# Side-chain swaps in a minibinder for a Dabb family protein

The target is a Dabb family protein from Actinomycetaceae.

Target sequence: MLRHVVMWKISADKLGSNAVREDVAERLSAELRALVGVVPGIIDLQAGPNCMNDEENWDFGLVVDFEDEEALRNYAVHPAHLEVVKQIRAVVSARVAVDFKF

Starting binder sequence: SGFELDESLSNEELRRELLEHMSPEERRYFLEAIEYLRRRGLDEEALRELLVAAARFLEVYRAYQSYERESPAEAFRRSMRIRIAEIEAEAARR

Predicted starting complex, target first:
């Protein structure tokens, strides 16, 4: 199996004046969770905002499991996923990721 | 390339703009996908869905790192095949 792990930082500069960072993090996490049942090949997906009070923590994250590399490649280009990525990129300043087999 | 989808464009205008931002290989796969939908008798709404998917690929995926074993053109072909399959499944359910 393949595990895809991602974390994002939300940019204060990219938020609108009425936007709340924690609300945006939860909304984007919910959109990521909604990919389950829409994008084929997702074995398990967990996404959520940071819940611990630490200045070093990033704002929200994703862990998703796939059967293999082919499933990840299909996910990466799936139209539903790309719509969520567009929304994420509109408000984030940084992204880190690792993909590992298990 | 800094492609941005303008949803006010007609299908013909959007197709023309998309072609200008594609590599030769991407253009080939794109035109093949359009022709496939046409031969299947699918309507302008189905074509619009494919055009939007192509636009999202250019806008989003190209700036979003591709995986090492797959070229950008191969990733684009995969994206078009996935969207075509969804379009056909939706049409069959109607």
């Amino acid at each position: 199996m393949l595990r895809h792990v991602v974390m994002w930082k939300i940019s204060a500069d990219k938020l609108g004046s009425n936007a709340v960072r924690e609300d945006v993090a939860e909304r984007l996490s919910a959109e990521l969770r909604a990919l389950v049942g829409v994008v084929p090949g997702i074995i398990d997906l967990q996404a959520g905002p940071n819940c611990m009070n630490d200045e070093e923590n990033w704002d929200f994250g994703l862990v998703v499991d796939f059967e293999d590399e082919e499933a990840l490649r299909n996910y990466a280009v799936h139209p539903a996923h790309l719509e969520v990525v567009k929304q994420i990129r509109a408000v984030v300043s940084a992204r880190v990721a690792v993909d590992f087999k298990f | 390339s800094g492609f941005e989808l303008d949803e006010s464009l007609s299908n013909e205008e959007l197709r023309r703009e998309l072609l200008e931002h594609m590599s030769p290989e991407e253009r080939r796969y794109f035109l093949e996908a359009i022709e496939y939908l046409r031969r299947r008798g699918l309507d302008e709404e189905a074509l619009r869905e494919l055009l939007v998917a192509a636009a999202r690929f250019l806008e989003v995926y190209r700036a979003y790192q591709s995986y090492e074993r797959e070229s950008p053109a191969e990733a684009f072909r995969r994206s078009m095949r996935i969207r075509i399959a969804e379009i056909e499944a939706e049409a069959a359910r109607r």

All structures and binding outcomes here come from computation, and none has been measured.

## 1. F57Y and I82D

Problem: Binder F57 grazes target V77 and L82, and binder I82 rests on target N74 and H78. How do F57Y and I82D compare with the starting design, the first baseline?

Solution: Predicted binding is reduced, and the candidate has no reliable placement. Aspartate may be costly to bury where isoleucine sat, though either swap could be responsible.

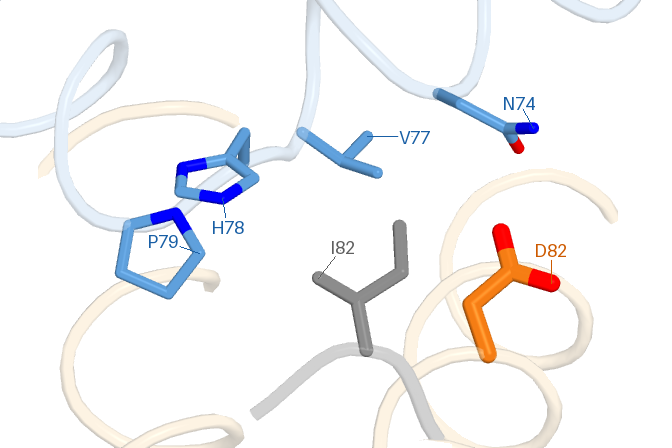
I82D near target N74, V77, H78 and P79, with the old side chain gray, the new one orange and target residues blue. Each close-up shows one of several predicted models, with close polar atoms joined by dashes; the text counts only contacts that most of the models share.

## 2. F57M and Y61I

Problem: Binder F57 brushes target V77 and L82, while binder Y61 lies against target A76 and V77. What follows from F57M with Y61I?

Solution: This is a poorer predicted binder, with an uncertain position on the target. Both swaps remove aromatic rings, and the smaller replacements may cover this nonpolar patch less well.

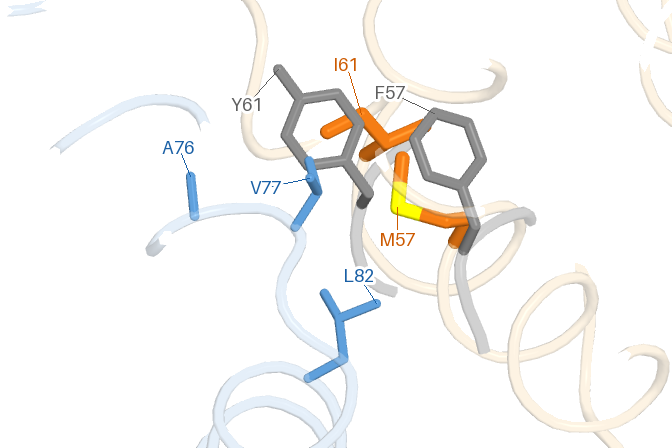
F57M and Y61I beside target A76, V77 and L82.

## 3. Y64Q and R78W

Problem: Binder Y64 touches target V85. Binder R78 lies along target R73, N74 and V77, hydrogen-bonding to N74 and forming a salt bridge with target E70, despite R73's like charge. What do Y64Q and R78W do?

Solution: They are predicted to impair binding, and no convincing complex emerges. Tryptophan cannot keep the salt bridge and glutamine offers valine less nonpolar surface, so both may contribute.

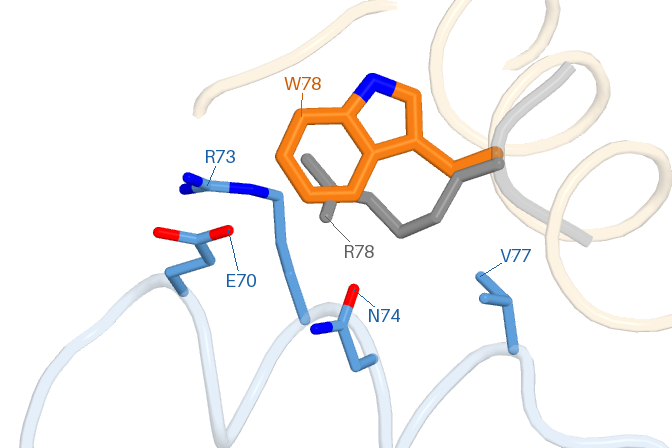
R78W with target E70, R73, N74 and V77.

## 4. F57K and Y61D

Problem: F57K and Y61D put charges where the binder's rings meet target A76, V77 and L82. How does the candidate fare?

Solution: Predicted binding is reduced, with the docking left unresolved. These nonpolar target residues probably offer nothing to repay the cost of stripping water from a charge.

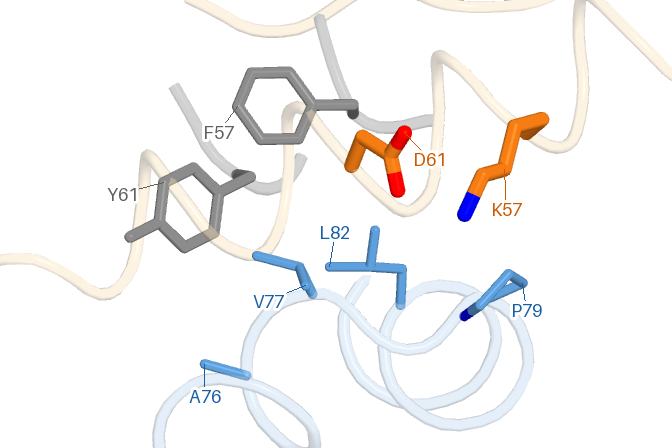
Y61D and F57K, overlaid on the earlier design's pose, near target A76, V77, P79 and L82.

## 5. Y61F and A63S

Problem: Binder Y61 contacts target A76 and V77, and binder A63 just reaches target R89. What happens with Y61F and A63S?

Solution: Predicted binding is essentially unchanged, so the baseline stays. F61 keeps the old contacts and adds target L82, while S63 hydrogen-bonds to target R89. Salt bridges from binder R69 and R78 to target E69 and E70 disappear, perhaps offsetting those gains. The hydroxyl of Y61 appears dispensable.

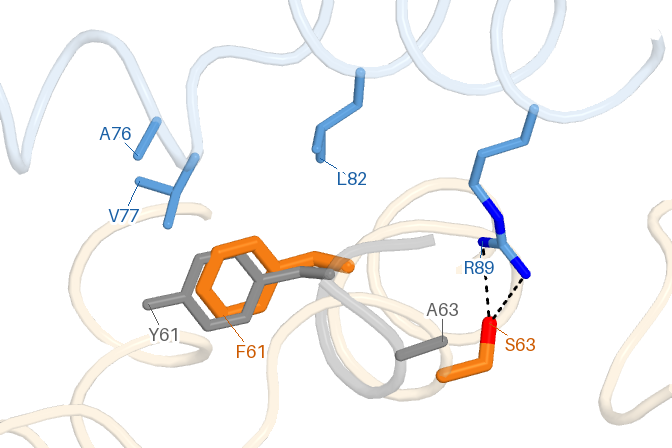
Y61F and A63S among target A76, V77, L82 and R89.

## 6. V52Q and R78G

Problem: Binder V52 has no lasting target contact, whereas binder R78 engages target E70, R73, N74 and V77. What is the effect of V52Q with R78G?

Solution: The pair is predicted to impair binding and yields no dependable pose. R78G is the likelier cause, since glycine removes the whole side chain and can loosen a helix.

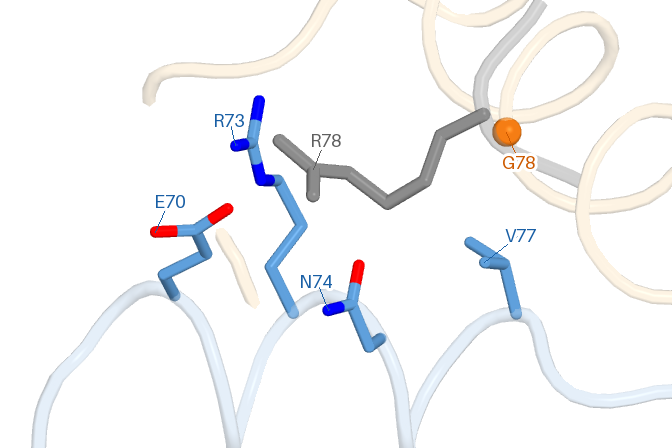
R78G facing target E70, R73, N74 and V77.

## 7. V60M and R83H

Problem: Binder V60 nestles against target L82, V85 and K86, and binder R83 leans on target P79. Where do V60M and R83H lead?

Solution: The candidate is a poorer predicted binder whose placement is unclear. Methionine may crowd a spot that fits valine, or histidine may cover the proline less well.

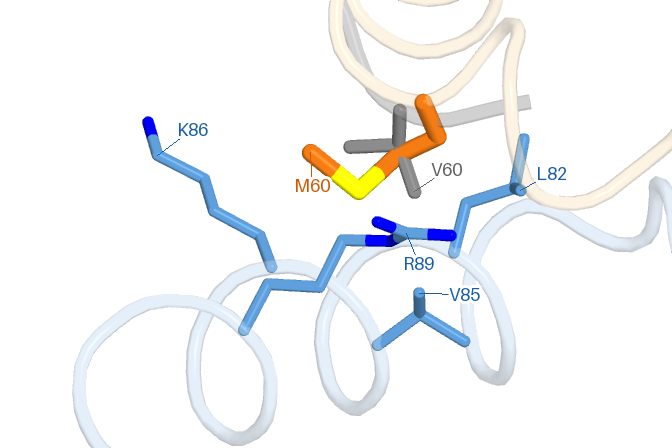
V60M near target L82, V85, K86 and R89.

## 8. V60A and Y61A

Problem: Together, binder V60 and Y61 cover target A76, V77, L82, V85 and K86. What comes of V60A and Y61A?

Solution: Predicted binding is reduced, and no trustworthy arrangement is found. Alanines probably leave gaps over this largely nonpolar surface.

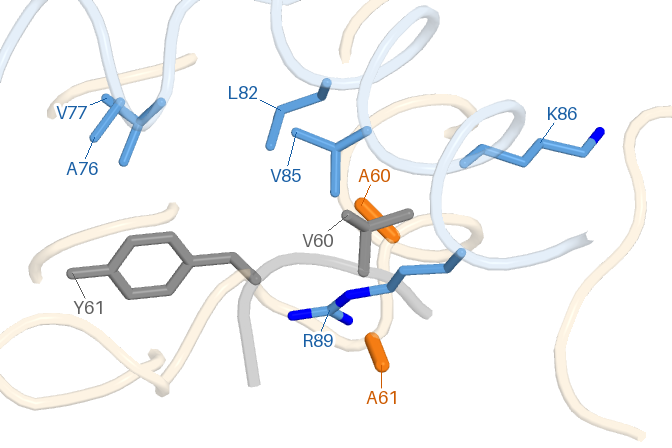
V60A and Y61A opposite target A76, V77, L82, V85, K86 and R89.

## 9. A75Y and I82Q

Problem: Binder A75 skims target V77, and binder I82 meets target N74 and H78. How do A75Y and I82Q perform?

Solution: They are predicted to impair binding, leaving the complex poorly defined. Tyrosine may be too bulky here. Alternatively, position 82 may need a nonpolar side chain, which would also fit the I82D candidate.

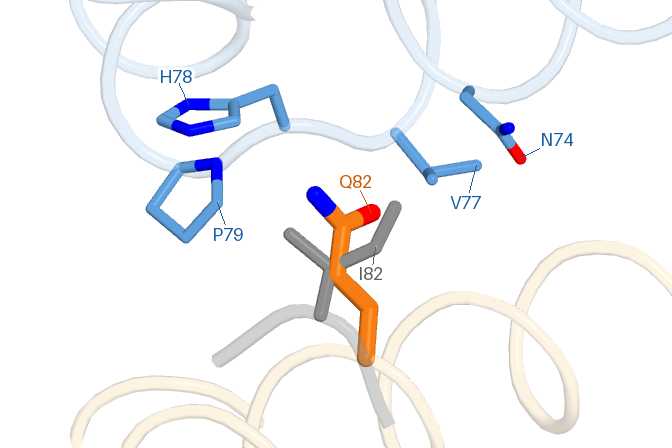
I82Q beside target N74, V77, H78 and P79.

## 10. Y67F and E86D

Problem: Binder Y67 touches target L72, and binder E86 hydrogen-bonds to target H78. What do Y67F and E86D change?

Solution: Predicted binding is reduced, without a credible pose. The shorter aspartate may miss H78, but the starting contacts do not show why losing the tyrosine hydroxyl would matter.

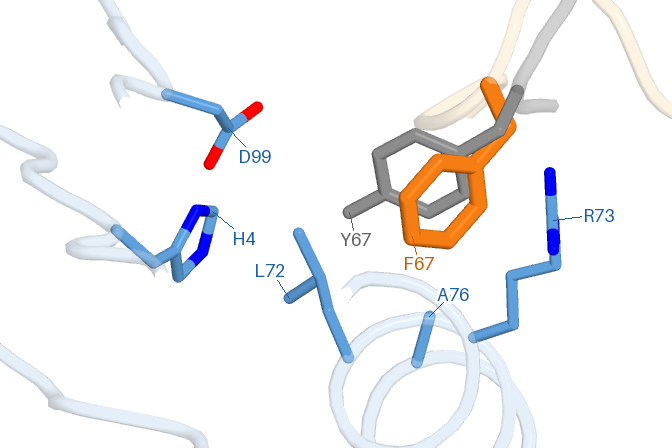
Y67F with target H4, L72, R73, A76 and D99.

## 11. S66E and E86L

Problem: Binder S66, in a loop, makes no steady target contact, while binder E86 hydrogen-bonds to target H78. What results from S66E with E86L?

Solution: Predicted binding is greatly improved, and this candidate becomes the baseline. L86 settles on target P79, and E66 lightly touches target R95. Binder R56 stops packing against target K86, binder I82 leaves target H78, and binder S79 loses its hydrogen bond to the target V77 backbone. Leucine plausibly suits the proline ring and glutamate the nearby positive charge, but these modest contacts do not fully explain the gain.

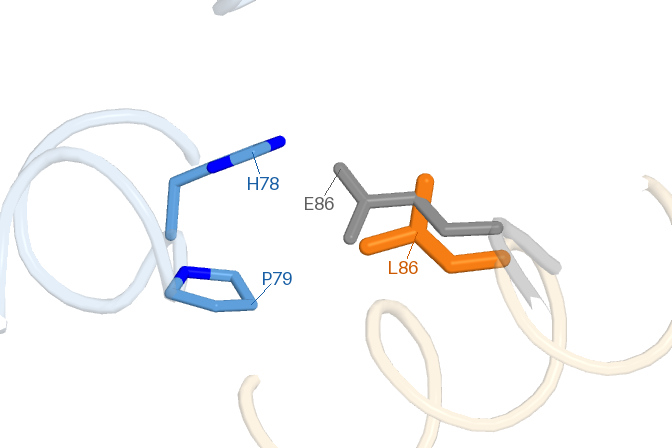
E86L next to target H78 and P79.

## 12. E59W and Y64E

Problem: In the new baseline, binder E59 forms a salt bridge with target K86, and binder Y64 lies against target V85, R89 and R95. How do E59W and Y64E fare?

Solution: This is a much poorer predicted binder, with no settled position. Losing either the salt bridge or the ring's broad contact could explain it. Nearby arginines evidently do not guarantee that an added glutamate helps.

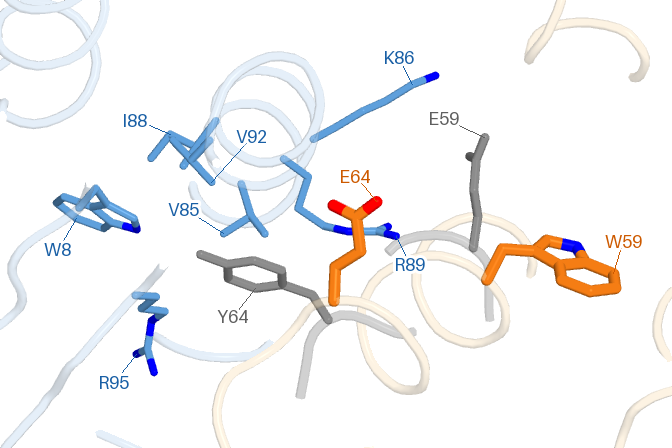
Y64E and E59W, overlaid on the earlier design's pose, with target W8, V85, K86, I88, R89, V92 and R95.

## 13. Q65H and R69Y

Problem: Binder Q65 has no regular target partner, and binder R69 forms a salt bridge with target E69. What do Q65H and R69Y bring?

Solution: They are predicted to improve binding greatly, and both are carried forward. Y69 lies against target L72, A76 and D99 and hydrogen-bonds to D99, while H65 still lacks steady contact. Binder E66 gains a salt bridge with target R89, and binder Y67 gains contact with target A76 and a hydrogen bond to target H81. Binder Y64 leaves target R95. Y69 likely matters more, pairing a ring for nonpolar surface with a hydroxyl for aspartate, although neither swap is tested alone.

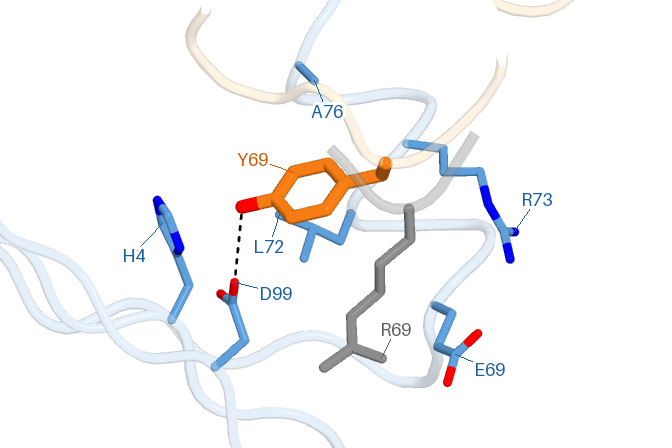
R69Y among target H4, E69, L72, R73, A76 and D99.

## 14. Y69S and R78H

Problem: Binder Y69 contacts target L72, A76 and D99, and binder R78 still engages target E70, R73, N74 and V77. What follows from Y69S and R78H?

Solution: Predicted binding is sharply reduced, and the pose becomes unreliable. Serine lacks tyrosine's ring and reach, while histidine is shorter than arginine and usually uncharged. Both sites probably suffer.

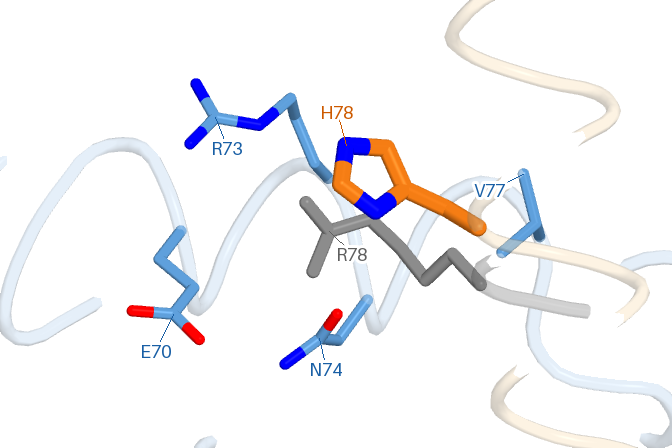
R78H near target E70, R73, N74 and V77.

## 15. Y61H and Y67S

Problem: Binder Y61 rests on target V77. Binder Y67 now sits against target H4, A76, H81 and R95, hydrogen-bonding to H81 and R95. What happens with Y61H and Y67S?

Solution: The candidate is a far poorer predicted binder and cannot be placed with confidence. Serine is probably too short for Y67's partners, and the more polar histidine may suit V77 less well.

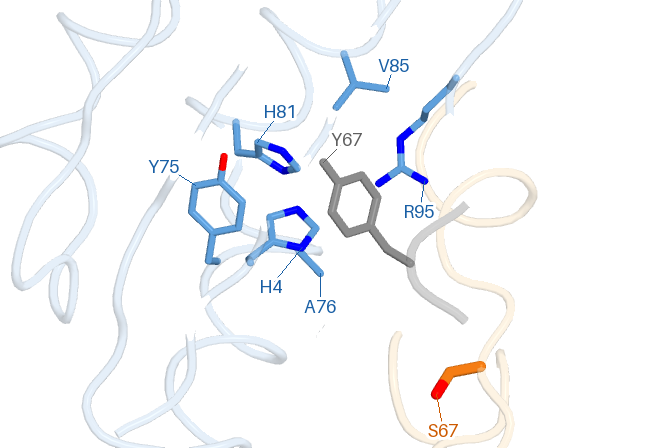
Y67S, overlaid on the earlier design's pose, with target H4, Y75, A76, H81, V85 and R95.

## 16. R56Y and Y69G

Problem: Binder R56 forms a salt bridge with target E83 but sits near the like-charged target K86. Binder Y69 covers target L72, A76 and D99. What do R56Y and Y69G do?

Solution: They are predicted to impair binding severely. Y56 contacts target L82, E83 and K86 and hydrogen-bonds to E83, and binder F57, E59 and Y64 gain packing. However, G69 only grazes target R73, binder E66 loses target R89 and R95, and binder Y67 loses its hydrogen bond to target H81. Removing Y69 probably unsettles the loop enough to outweigh those gains.

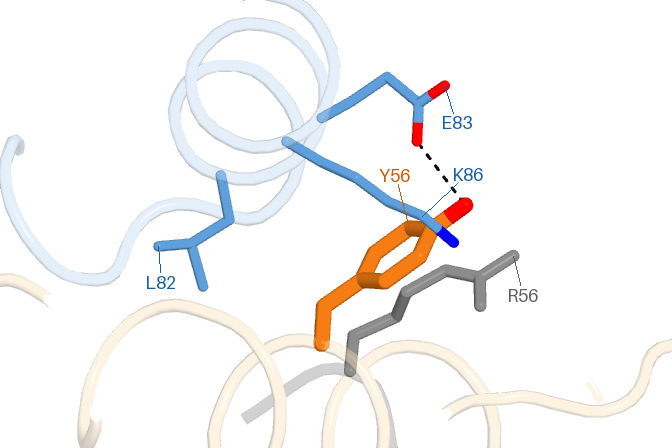
R56Y beside target L82, E83 and K86.

## 17. R15E and Y69G

Problem: Binder R15, in the first helix, has no steady target contact, while binder Y69 meets target L72, A76 and D99. How does R15E with Y69G compare?

Solution: Predicted binding is greatly reduced, and no firm pose appears. Y69G is the likely cause, since it accompanies a large drop with different partner swaps, though R15E could affect the binder's fold.

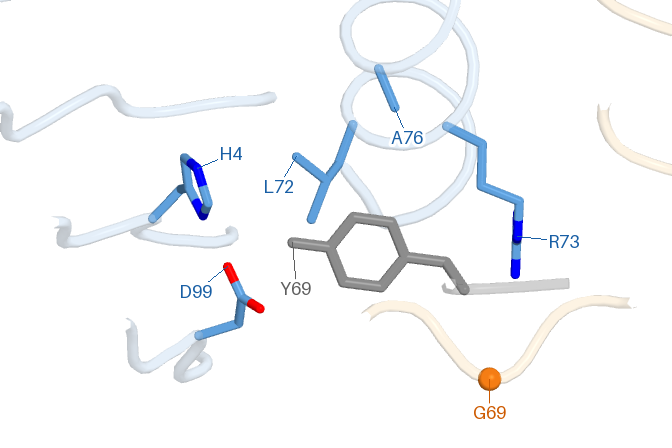
Y69G, overlaid on the earlier design's pose, near target H4, L72, R73, A76 and D99.

## 18. A75S and L86T

Problem: Binder A75 brushes target V77, and binder L86 lies on target P79. What comes of A75S and L86T?

Solution: Predicted binding is reduced. S75 brushes V77 much as alanine does, but T86 has no steady target contact. This suggests that leucine's nonpolar reach toward P79 matters.

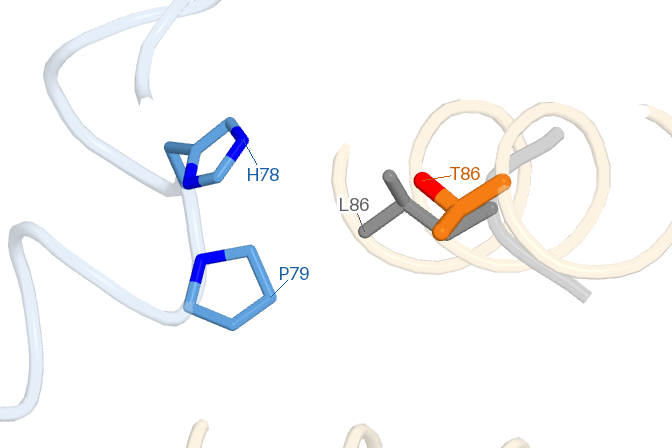
L86T with target H78 and P79.

## 19. R56L and S79A

Problem: Binder R56 pairs with target E83 close to the positive target K86, and binder S79 touches target V77. How do R56L and S79A perform?

Solution: This is a better predicted binder, and both swaps are kept. L56 packs against target P79, L82 and E83, A79 stays on target V77, and binder I82 regains target H78. Nonpolar contact and relief of the repulsion from K86 may outweigh the lost salt bridge. Alanine may also steady its helix, so the credit cannot be divided.

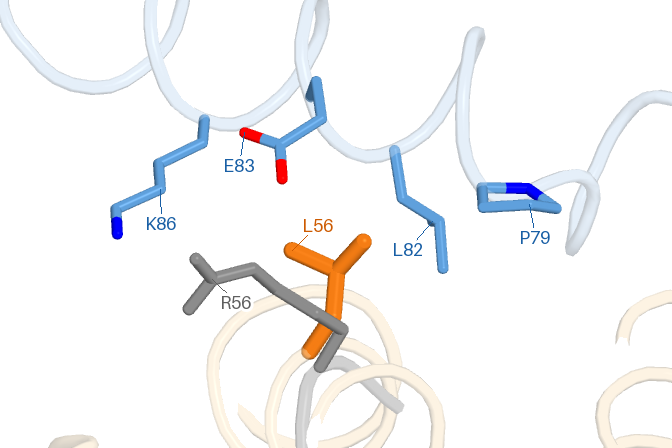
R56L among target P79, L82, E83 and K86.

## The resulting design

Candidate 19 is the best overall. It carries R56L, Q65H, S66E, R69Y, S79A and E86L, and is a far better predicted binder than the start, with a confidently modelled interface.

Final binder sequence: SGFELDESLSNEELRRELLEHMSPEERRYFLEAIEYLRRRGLDEEALRELLVAAALFLEVYRAYHEYEYESPAEAFRRAMRIRIALIEAEAARR

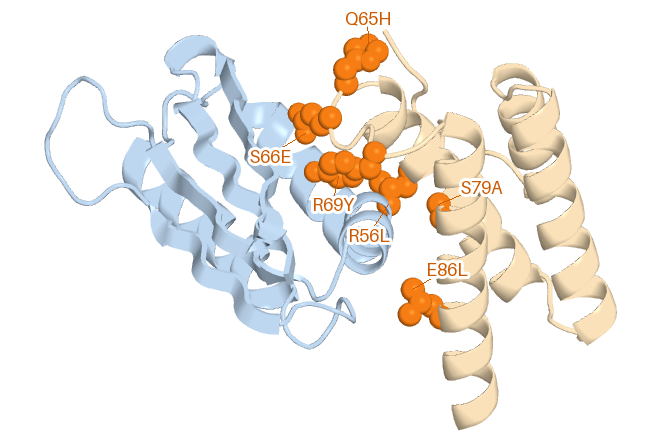
The whole final complex, with the target pale blue, the binder pale orange and side chains that differ from the start as orange spheres.

## What this target wants from a binder

Because the swaps come in pairs, preferences at single positions are inferences. The predictions favor tyrosines at binder loop positions 67 and 69, where rings pack against the target and hydrogen bonds reach target H81, R95 and D99.

They also favor nonpolar cover for the target's helical surface: leucines at binder 56 and 86 around target P79, valine at 60 against target L82 and V85, tyrosine or phenylalanine at 61 on target V77, and isoleucine at 82 against target N74 and H78. Binder Y64 and R83 add packing on target R89 and P79.

Charges in the favored design meet opposite charges: binder E59 with target K86, binder E66 with target R89 and R95, binder E70 with target R73, and binder R78 with target E70.

The predictions argue against shrinking Y67 or Y69, replacing R78, changing the size of V60, or putting polar or charged side chains at binder positions 61, 82 and 86.